Mutants of an antibody Fv against UPF0434 protein HMPREF9336_01480

The target is UPF0434 protein HMPREF9336_01480 from Actinomycetota: MAIDAKLLEILACPQDHGPLLYVADELLYNPRLRVAYPVENGLPVLLADHARAVDEAEHEKILATAQQ

The starting Fv is: VH: EVQLVQSGAEVKKPGSSVKVSCKASGGTFNNATSSWVRQAPGQGLEWMGGIVFNYGITNYAQKFQGRVTITADESTSTAYMELSSLRSEDTAVYYCARWNSLIPATLIWGQGTLVTVSS VL: NFMLTQPHSVSESPGKTVTISCTRSSGKIRRQGVYWYQQRPGSAPTTVIYRNDERASGVPDRFSGSIDSSSNSASLTISGLKTEDEADYYCQSYDEYFPGMVFGGGTKLTVL

Co-folded model of the target and the binder:
């Protein structure tokens, strides 16, 4: 279930308050801080304790995918 | 109240290093990041780099890559920025900045640290 | 990467309205977000506008932010100008992919 497009426009990272990349309808990613937040049933889980760190290899995969 | 307190002004010679500290106190901070921004005399604001406290991830502006090291001590809520191989054009006021936890959030700036590089 | 372009200076009389522009060279300015900071002489910057159009806590409602998507620009508008508004104003945004805060060159506001 995908996040609504109008909601996506207003979402911001709770940590640096900048924009997030929406990846594969599953992940909201901050490429600046290298942290990812889950999307559960089309709902963003923008909580610091639900974030996970993203290593260099995953980061590069995400950027390659998100360039669309 | 919420504030960032930086270490005092420094006078340095070319080729040396400086390490500026930034301690967060009072209020509630977003405990995620600390950014460093400098301002040369009469010039604008220039981002140098930042650190994500929880993960130890550092990011540096390409201009400073190799000369800047940003570290943090989460137990004392203090961030550090070290700039090496100083040149006269590094003379500037150095600011730290962190987001607070208000809604809407506010980027809180330290008072600034003047670093003067002179021969 | 991208640039944020601001006028170098603007001036206006007390009680009047001034608008400071901030144009982003690439990437959608509304989606990436724009933040505005005020810097009075000799002082650290302070936050005026959070993410496009929300005033930071304690900022008077005569300050407002807006986005013009067609020109890919943001504006800071200050109505009812007071002499204490005389300061440098910076817009700031984020890159789509690369770390870091990107600042405009700053605008010196003179209240005559």
């Amino acid at each position: 279930m995908a996040i609504d497009a109008k909601l996506l426009e207003i979402l911001a990272c709770p940590q640096d308050h900048g924009p997030l990349l929406y990846v594969a309808d599953e992940l909201l990613y901050n490429p600046r801080l290298r942290v990812a937040y889950p999307v559960e049933n089309g709902l963003p889980v923008l909580l610091a304790d639900h974030a996970r760190a993203v290593d260099e290899a995953e980061h590069e995969k995400i950027l390659a995918t998100a360039q669309q | 109240e919420v504030q960032l307190v930086q270490s005092g002004a420094e006078v340095k010679k070319p080729g040396s290093s400086v390490k500026v500290s930034c301690k967060a106190s009072g209020g509630t901070f977003n405990n995620a990041t600390s950014s460093w921004v400098r301002q040369a005399p009469g010039q604008g604001l220039e981002w140098m780099g930042g650190i994500v406290f929880n993960y130890g991830i550092t990011n540096y502006a390409q201009k400073f890559q190799g000369r800047v090291t940003i570290t943090a001590d989460e137990s004392t809520s203090t961030a550090y920025m070290e700039l090496s191989s100083l040149r006269s054009e590094d003379t500037a006021v150095y600011y730290c900045a962190r987001w607070n936890s208000l809604i809407p959030a506010t980027l809180i700036w330290g008072q600034g640290t003047l670093v003067t590089v002179s021969s | 990467n991208f640039m944020l372009t601001q006028p170098h200076s603007v001036s206006e009389s007390p009680g009047k309205t001034v608008t400071i522009s901030c144009t982003r060279s690439s990437g959608k300015i509304r989606r990436q977000g724009v933040y505005w900071y005020q810097q009075r002489p000799g002082s650290a910057p302070t936050t005026v506008i959070y993410r496009n159009d929300e005033r930071a806590s304690g900022v008077p409602d005569r300050f407002s932010g807006s986005i013009d998507s067609s020109s890919n620009s943001a504006s800071l508008t200050i109505s009812g100008l007071k002499t204490e508004d005389e300061a440098d104003y910076y817009c700031q945004s984020y890159d789509e992919y690369f770390p870091g805060m990107v600042f405009g060159g700053g605008t010196k506001l003179t209240v005559l």

All structures and binding outcomes described here come from computation, and none has been measured.

With the starting Fv as the template, and each chain numbered sequentially, light-chain Pro99Gln is predicted to bind much more weakly. The proline sits in CDR-L3 against target Arg32, and the mutant cannot be placed on the target with confidence. Proline restricts the backbone as well as offering a compact nonpolar ring, so a flexible glutamine may cost both the contact and the shape of the loop.

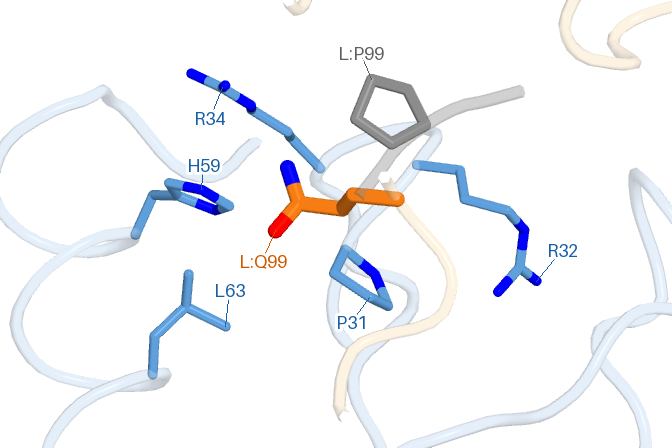
Light-chain Pro99Gln, with the old side chain in gray, the new one in orange, and target residues including Pro31, Arg32 and Arg34 in blue. These views use one predicted model apiece and draw its polar contacts as dashes; only those that persist from model to model count as bonds in the text.

Heavy-chain Ala105Gln is strongly disfavored by the calculation. This CDR-H3 alanine rests against target His17, and no reliable binding mode emerges with glutamine. The likely reading is that there is room beside the histidine for a methyl group but not for a longer polar side chain.

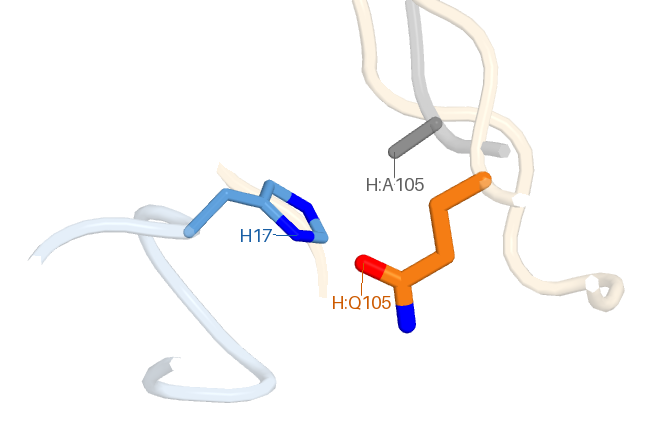
Heavy-chain Ala105Gln beside target His17.

For light-chain Glu96Tyr + Phe98Met, predicted affinity is lower. Both CDR-L3 residues make only glancing contact in the template, Glu96 with target Leu21 and Pro31, and Phe98 with target Arg32. Such marginal contacts do not explain the loss, and because the mutant's placement is uncertain and the mutations come together, neither can be singled out.

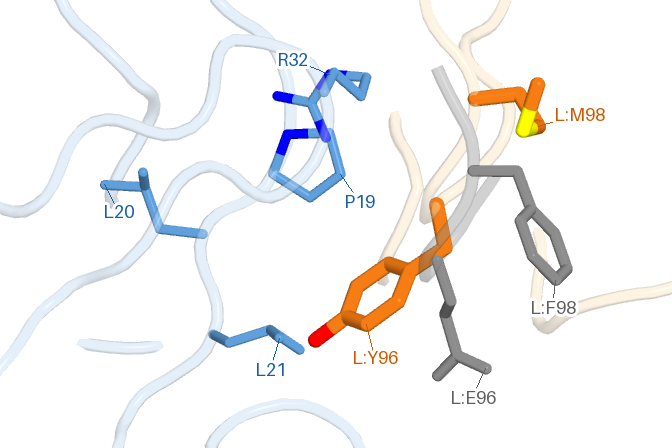
Light-chain Glu96Tyr + Phe98Met near target Pro19, Leu20, Leu21 and Arg32.

Heavy-chain Trp99Ile + light-chain Phe98Ser is predicted to impair binding. The CDR-H3 tryptophan lies against target Asp16 and His17 and hydrogen bonds to the Asp16 backbone, whereas the phenylalanine only grazes target Arg32. Isoleucine has neither a broad ring nor a side-chain donor, which makes it the natural suspect, but the mutant gives no dependable complex and the serine may contribute too.

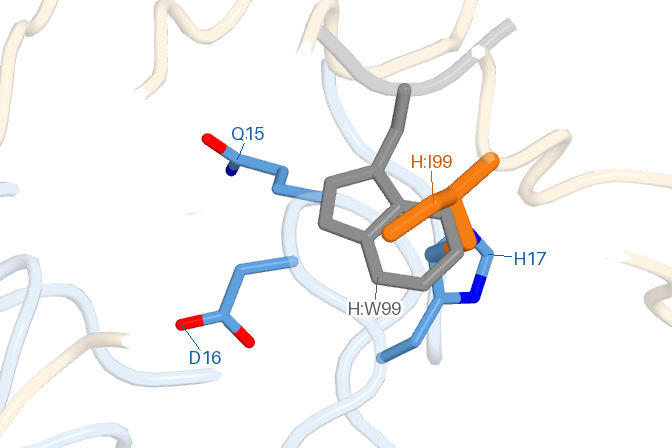
Heavy-chain Trp99Ile with target Gln15, Asp16 and His17.

Predicted binding is greatly reduced for heavy-chain Asn59Asp + Trp99Ser. Asn59, in CDR-H2, hydrogen bonds to the backbone of target Arg32. Aspartate lacks the amide donor and serine is far too small to cover the tryptophan's surface, so two separate attachments may be lost at once. The calculation does not settle on an orientation for this mutant.

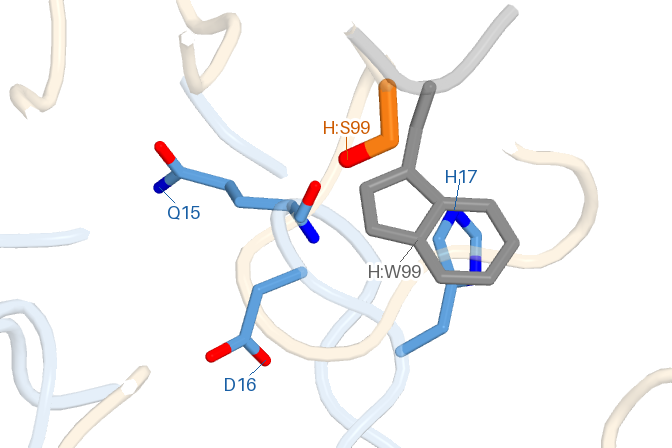
Heavy-chain Trp99Ser, laid onto the template's pose, with target Gln15, Asp16 and His17.

Light-chain Tyr94Glu is predicted to bind more weakly. This CDR-L3 tyrosine contacts target Gly18, Pro19 and Arg32 and hydrogen bonds to the backbone of target Asp16. The glutamate's contacts cannot be assigned reliably, but it presumably gives up the ring packing while bringing a negative charge close to that aspartate.

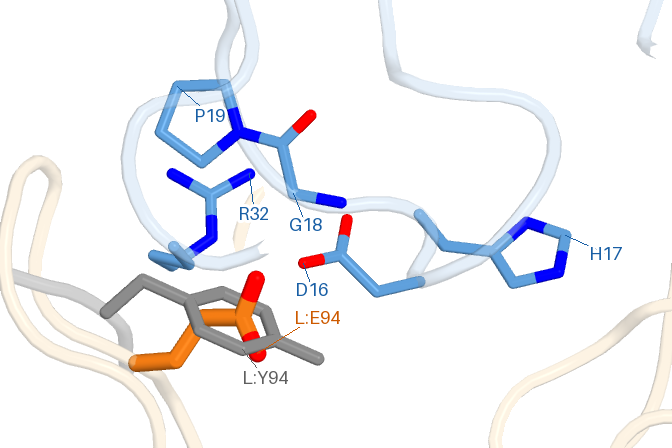
Light-chain Tyr94Glu among target Asp16, His17, Gly18, Pro19 and Arg32.

With heavy-chain Trp99His, predicted affinity is much lower, and the starting Fv remains the template. Histidine is aromatic and can donate a hydrogen bond, yet it yields no well-defined complex. This mutation isolates the position and agrees with the isoleucine and serine mutants: the full surface of the indole seems to be needed over target Asp16 and His17.

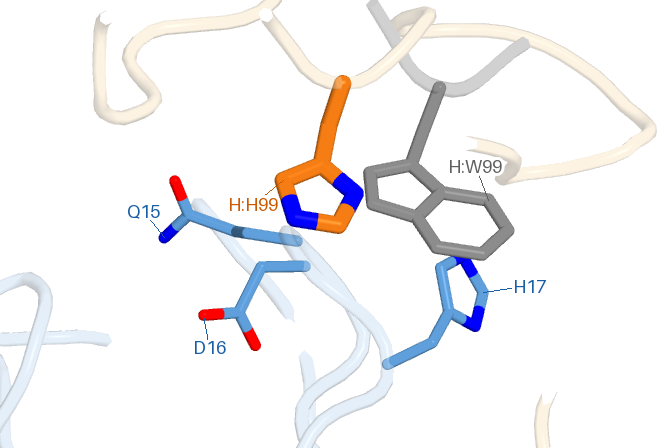
Heavy-chain Trp99His next to target Gln15, Asp16 and His17.

Heavy-chain Asn54Lys + light-chain Glu96Leu is predicted to bind more tightly and becomes the template. Where the glutamate only brushed the target, the leucine packs against target Pro19 and Leu21, and its backbone hydrogen bonds to target Arg32. The CDR-H2 lysine just reaches target Ala48, Asp49 and Ala51, whereas the asparagine had no consistent contact. Elsewhere, heavy-chain Thr33 gains a hydrogen bond to the target Gln15 backbone, and light-chain Arg30 and Tyr97 meet target Glu9 and Pro31, respectively. Matching a nonpolar patch with a nonpolar side chain is a plausible explanation, although neither mutation is tested alone.

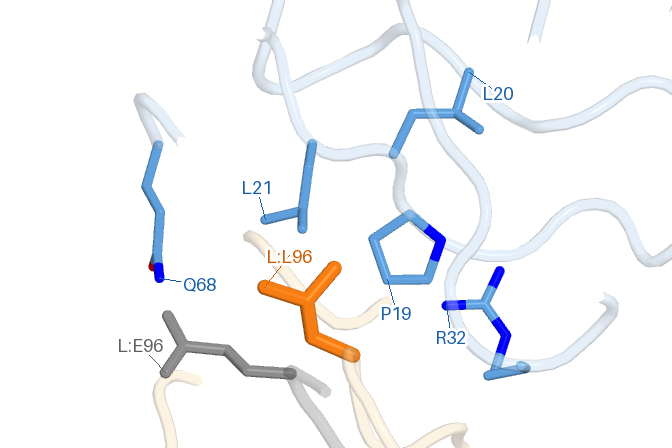
Light-chain Glu96Leu with target Pro19, Leu20, Leu21 and Arg32.

Heavy-chain Tyr55Ile leaves predicted binding essentially unchanged and is not kept. The CDR-H2 tyrosine lies on target Val35 and Ala53 and hydrogen bonds to the backbone of target Ala51. Isoleucine loses that bond and only skims the two nonpolar residues, which suggests that this part of the interface does not depend on a close fit.

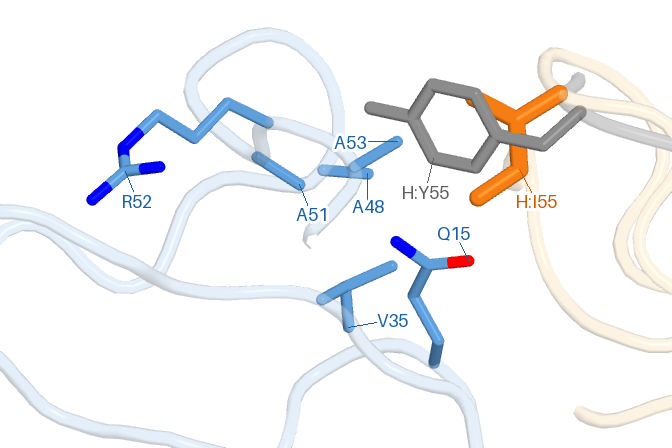
Heavy-chain Tyr55Ile near target Val35, Ala51, Arg52 and Ala53.

The calculation neither favors nor disfavors heavy-chain Asn59His, so the asparagine stays. Both side chains hydrogen bond to the backbone of target Arg32. A ring nitrogen can apparently stand in for the amide, with no evident benefit from the extra bulk.

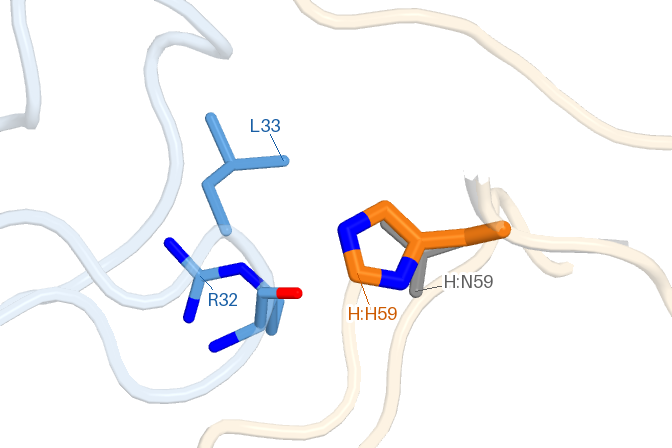
Heavy-chain Asn59His beside target Arg32 and Leu33.

Heavy-chain Ile57Arg is predicted to improve binding and is carried into the template. The CDR-H2 isoleucine makes only slight contact with target Leu33, while the arginine hydrogen bonds to the Leu33 backbone and lies along target Arg34. Pairing two arginines looks unpromising on charge alone, but their long side chains can pack together, and the new backbone bond probably helps outweigh any repulsion.

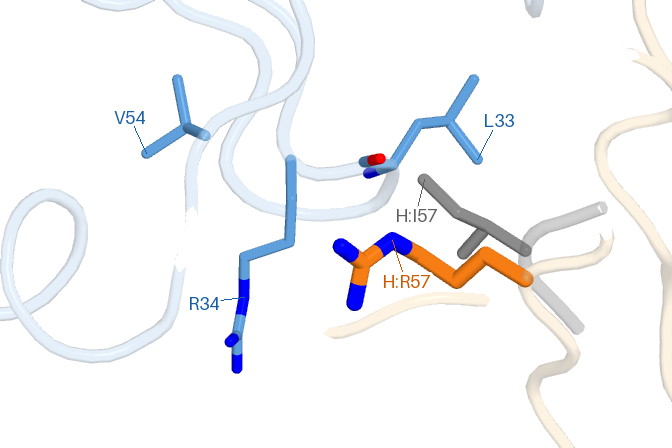
Heavy-chain Ile57Arg with target Leu33, Arg34 and Val54.

Predicted affinity is far lower for heavy-chain Arg57Glu + light-chain Tyr50Gln. The arginine's contacts with target Leu33 and Arg34 disappear, as do the framework tyrosine's packing and hydrogen bond with target His17, and neither replacement engages the target steadily. Heavy-chain Trp99 also loses its hold on target Asp16, and light-chain Leu96 leaves target Leu20. New packing by heavy-chain Thr33 and light-chain Tyr94 evidently does not compensate. How the damage divides between the mutations is unknown.

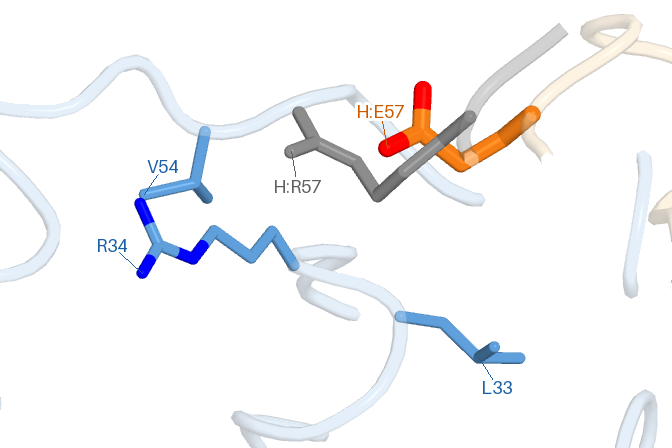
Heavy-chain Arg57Glu with target Leu33, Arg34 and Val54.

Heavy-chain Tyr55Phe has about the same predicted affinity as the template and is not adopted. The ring keeps its contacts with target Val35 and Ala53 and extends them to Ala51 and Arg52. Heavy-chain Lys54 and Arg57 gain hydrogen bonds to the target backbone, while light-chain Leu96 loses contact with target Leu20. As with isoleucine, the hydroxyl seems dispensable, and the added contacts bring no net advantage.

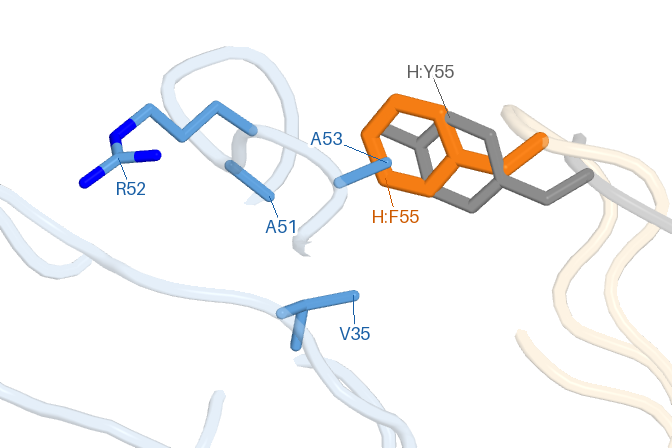
Heavy-chain Tyr55Phe against target Val35, Ala51, Arg52 and Ala53.

Light-chain Tyr94Leu is predicted to impair binding severely. The tyrosine's bond to the target Asp16 backbone and its packing against target Gly18 and Pro19 give way to loose contacts. Neighboring hydrogen bonds go too, from heavy-chain Trp99 to the target Asp16 backbone and from light-chain Tyr50 to target His17. Since neither a charged nor an aliphatic replacement serves, the tyrosine probably helps seat this whole target loop between the two chains.

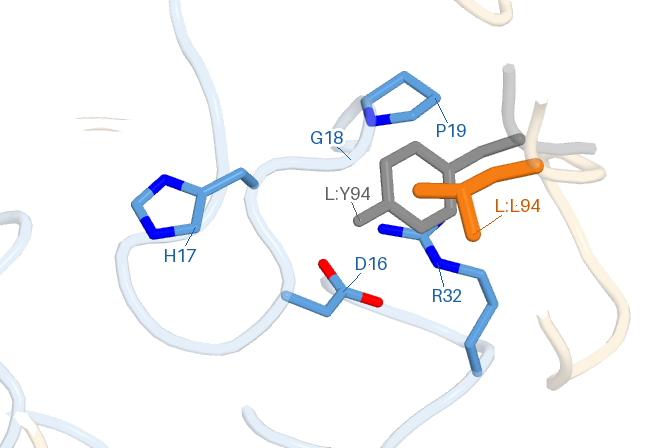
Light-chain Tyr94Leu among target Asp16, His17, Gly18, Pro19 and Arg32.

Light-chain Tyr35Phe is favored by the calculation and joins the template. The CDR-L1 tyrosine hydrogen bonds to the backbone of target His17, and the phenylalanine packs against that residue instead. In addition, heavy-chain Asn30 gains bonds to the backbone of target Pro14 and Gln15, and light-chain Arg31 comes against target Glu9. Removing the hydroxyl may let the target loop settle more comfortably, which could be worth more than the lost bond.

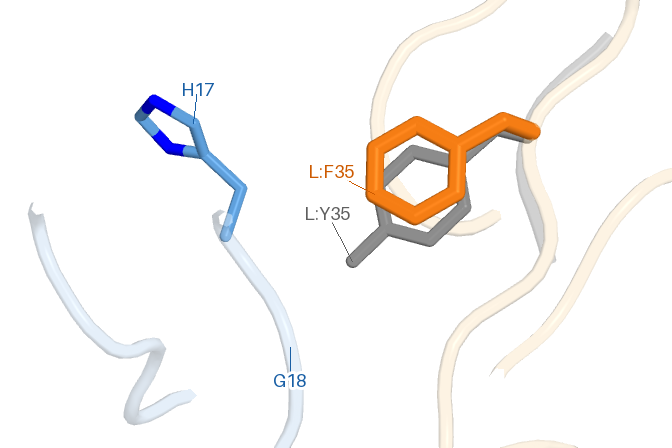
Light-chain Tyr35Phe beside target His17 and Gly18.

Predicted binding is effectively unchanged by light-chain Asp95Gln, and the template keeps its aspartate. Either residue at this CDR-L3 position makes only marginal contact with target Arg32, so the negative charge appears to contribute little. Heavy-chain Asn30 loses its bond to the target Gln15 backbone without an evident penalty.

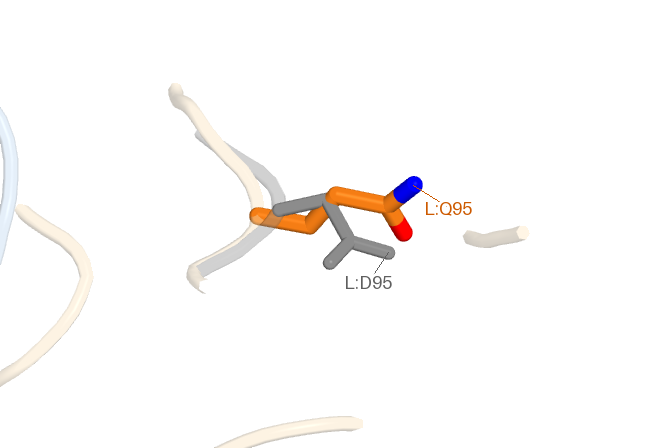
Light-chain Asp95Gln, with no target residue close enough to be drawn.

Heavy-chain Ala105Asn + light-chain Arg31Ala is predicted to bind more weakly and is set aside. The asparagine makes poorer contact with target His17 than the alanine it replaces. In CDR-L1, truncating the arginine removes its packing against target Glu9 and its bond to the target Leu20 backbone, leaving a faint contact with target Pro19. Heavy-chain Asn30 also loses its backbone bonds to the target, although heavy-chain Tyr55 regains its bond to target Ala51. Either mutation could account for the loss.

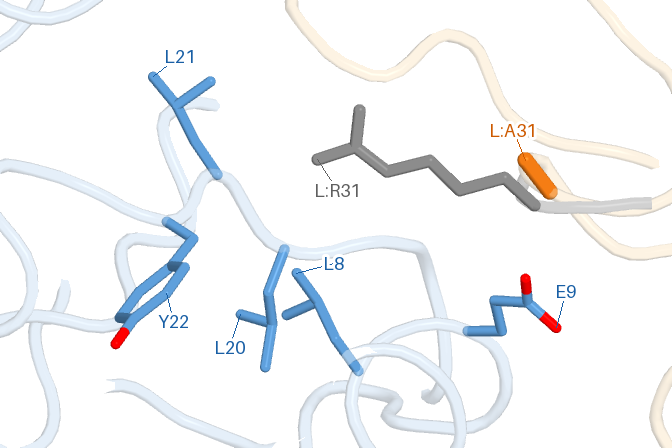
Light-chain Arg31Ala near target Leu8, Glu9, Leu20, Leu21 and Tyr22.

The best design of the series, with much higher predicted affinity than the starting Fv, carries heavy-chain Asn54Lys + Ile57Arg and light-chain Tyr35Phe + Glu96Leu: VH: EVQLVQSGAEVKKPGSSVKVSCKASGGTFNNATSSWVRQAPGQGLEWMGGIVFKYGRTNYAQKFQGRVTITADESTSTAYMELSSLRSEDTAVYYCARWNSLIPATLIWGQGTLVTVSS VL: NFMLTQPHSVSESPGKTVTISCTRSSGKIRRQGVFWYQQRPGSAPTTVIYRNDERASGVPDRFSGSIDSSSNSASLTISGLKTEDEADYYCQSYDLYFPGMVFGGGTKLTVL

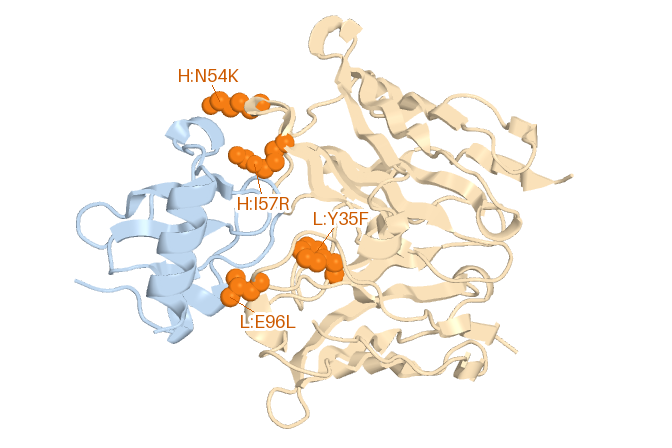
The whole final complex, with the target in pale blue, the Fv in pale orange, and the side chains that differ from the start as orange spheres.

Against this target, the predictions favor an aromatic enclosure around the target loop from Asp16 to Pro19. Heavy-chain Trp99 and light-chain Tyr94 have the clearest support, since replacing either alone can sharply reduce predicted binding. Light-chain Tyr50 also engages target His17, though it is only mutated in a pair. Beside that histidine, the calculation prefers phenylalanine to tyrosine at light-chain 35, and a small alanine at heavy-chain 105.

Around this core, the predictions favor proline at light-chain 99 against target Arg32 and, on the evidence of a double mutant, leucine at light-chain 96 on the nonpolar stretch from target Pro19 to Leu21. They also favor side chains that can donate hydrogen bonds to exposed target backbone: arginine at heavy-chain 57, asparagine or histidine at heavy-chain 59, and probably arginine at light-chain 31. Heavy-chain 55 accepts tyrosine, phenylalanine or isoleucine, and light-chain 95 does not appear to need its charge.

The changes to avoid, by these predictions, are shrinking the central aromatic residues, crowding target His17 with a longer polar side chain and giving up the CDR-L3 proline. Acidic replacements near the target's arginines also deserve caution, as every mutant that puts one in place of a backbone-bonding side chain is disfavored. Close packing and backbone hydrogen bonds appear to be a better guide to this surface than pairing opposite charges.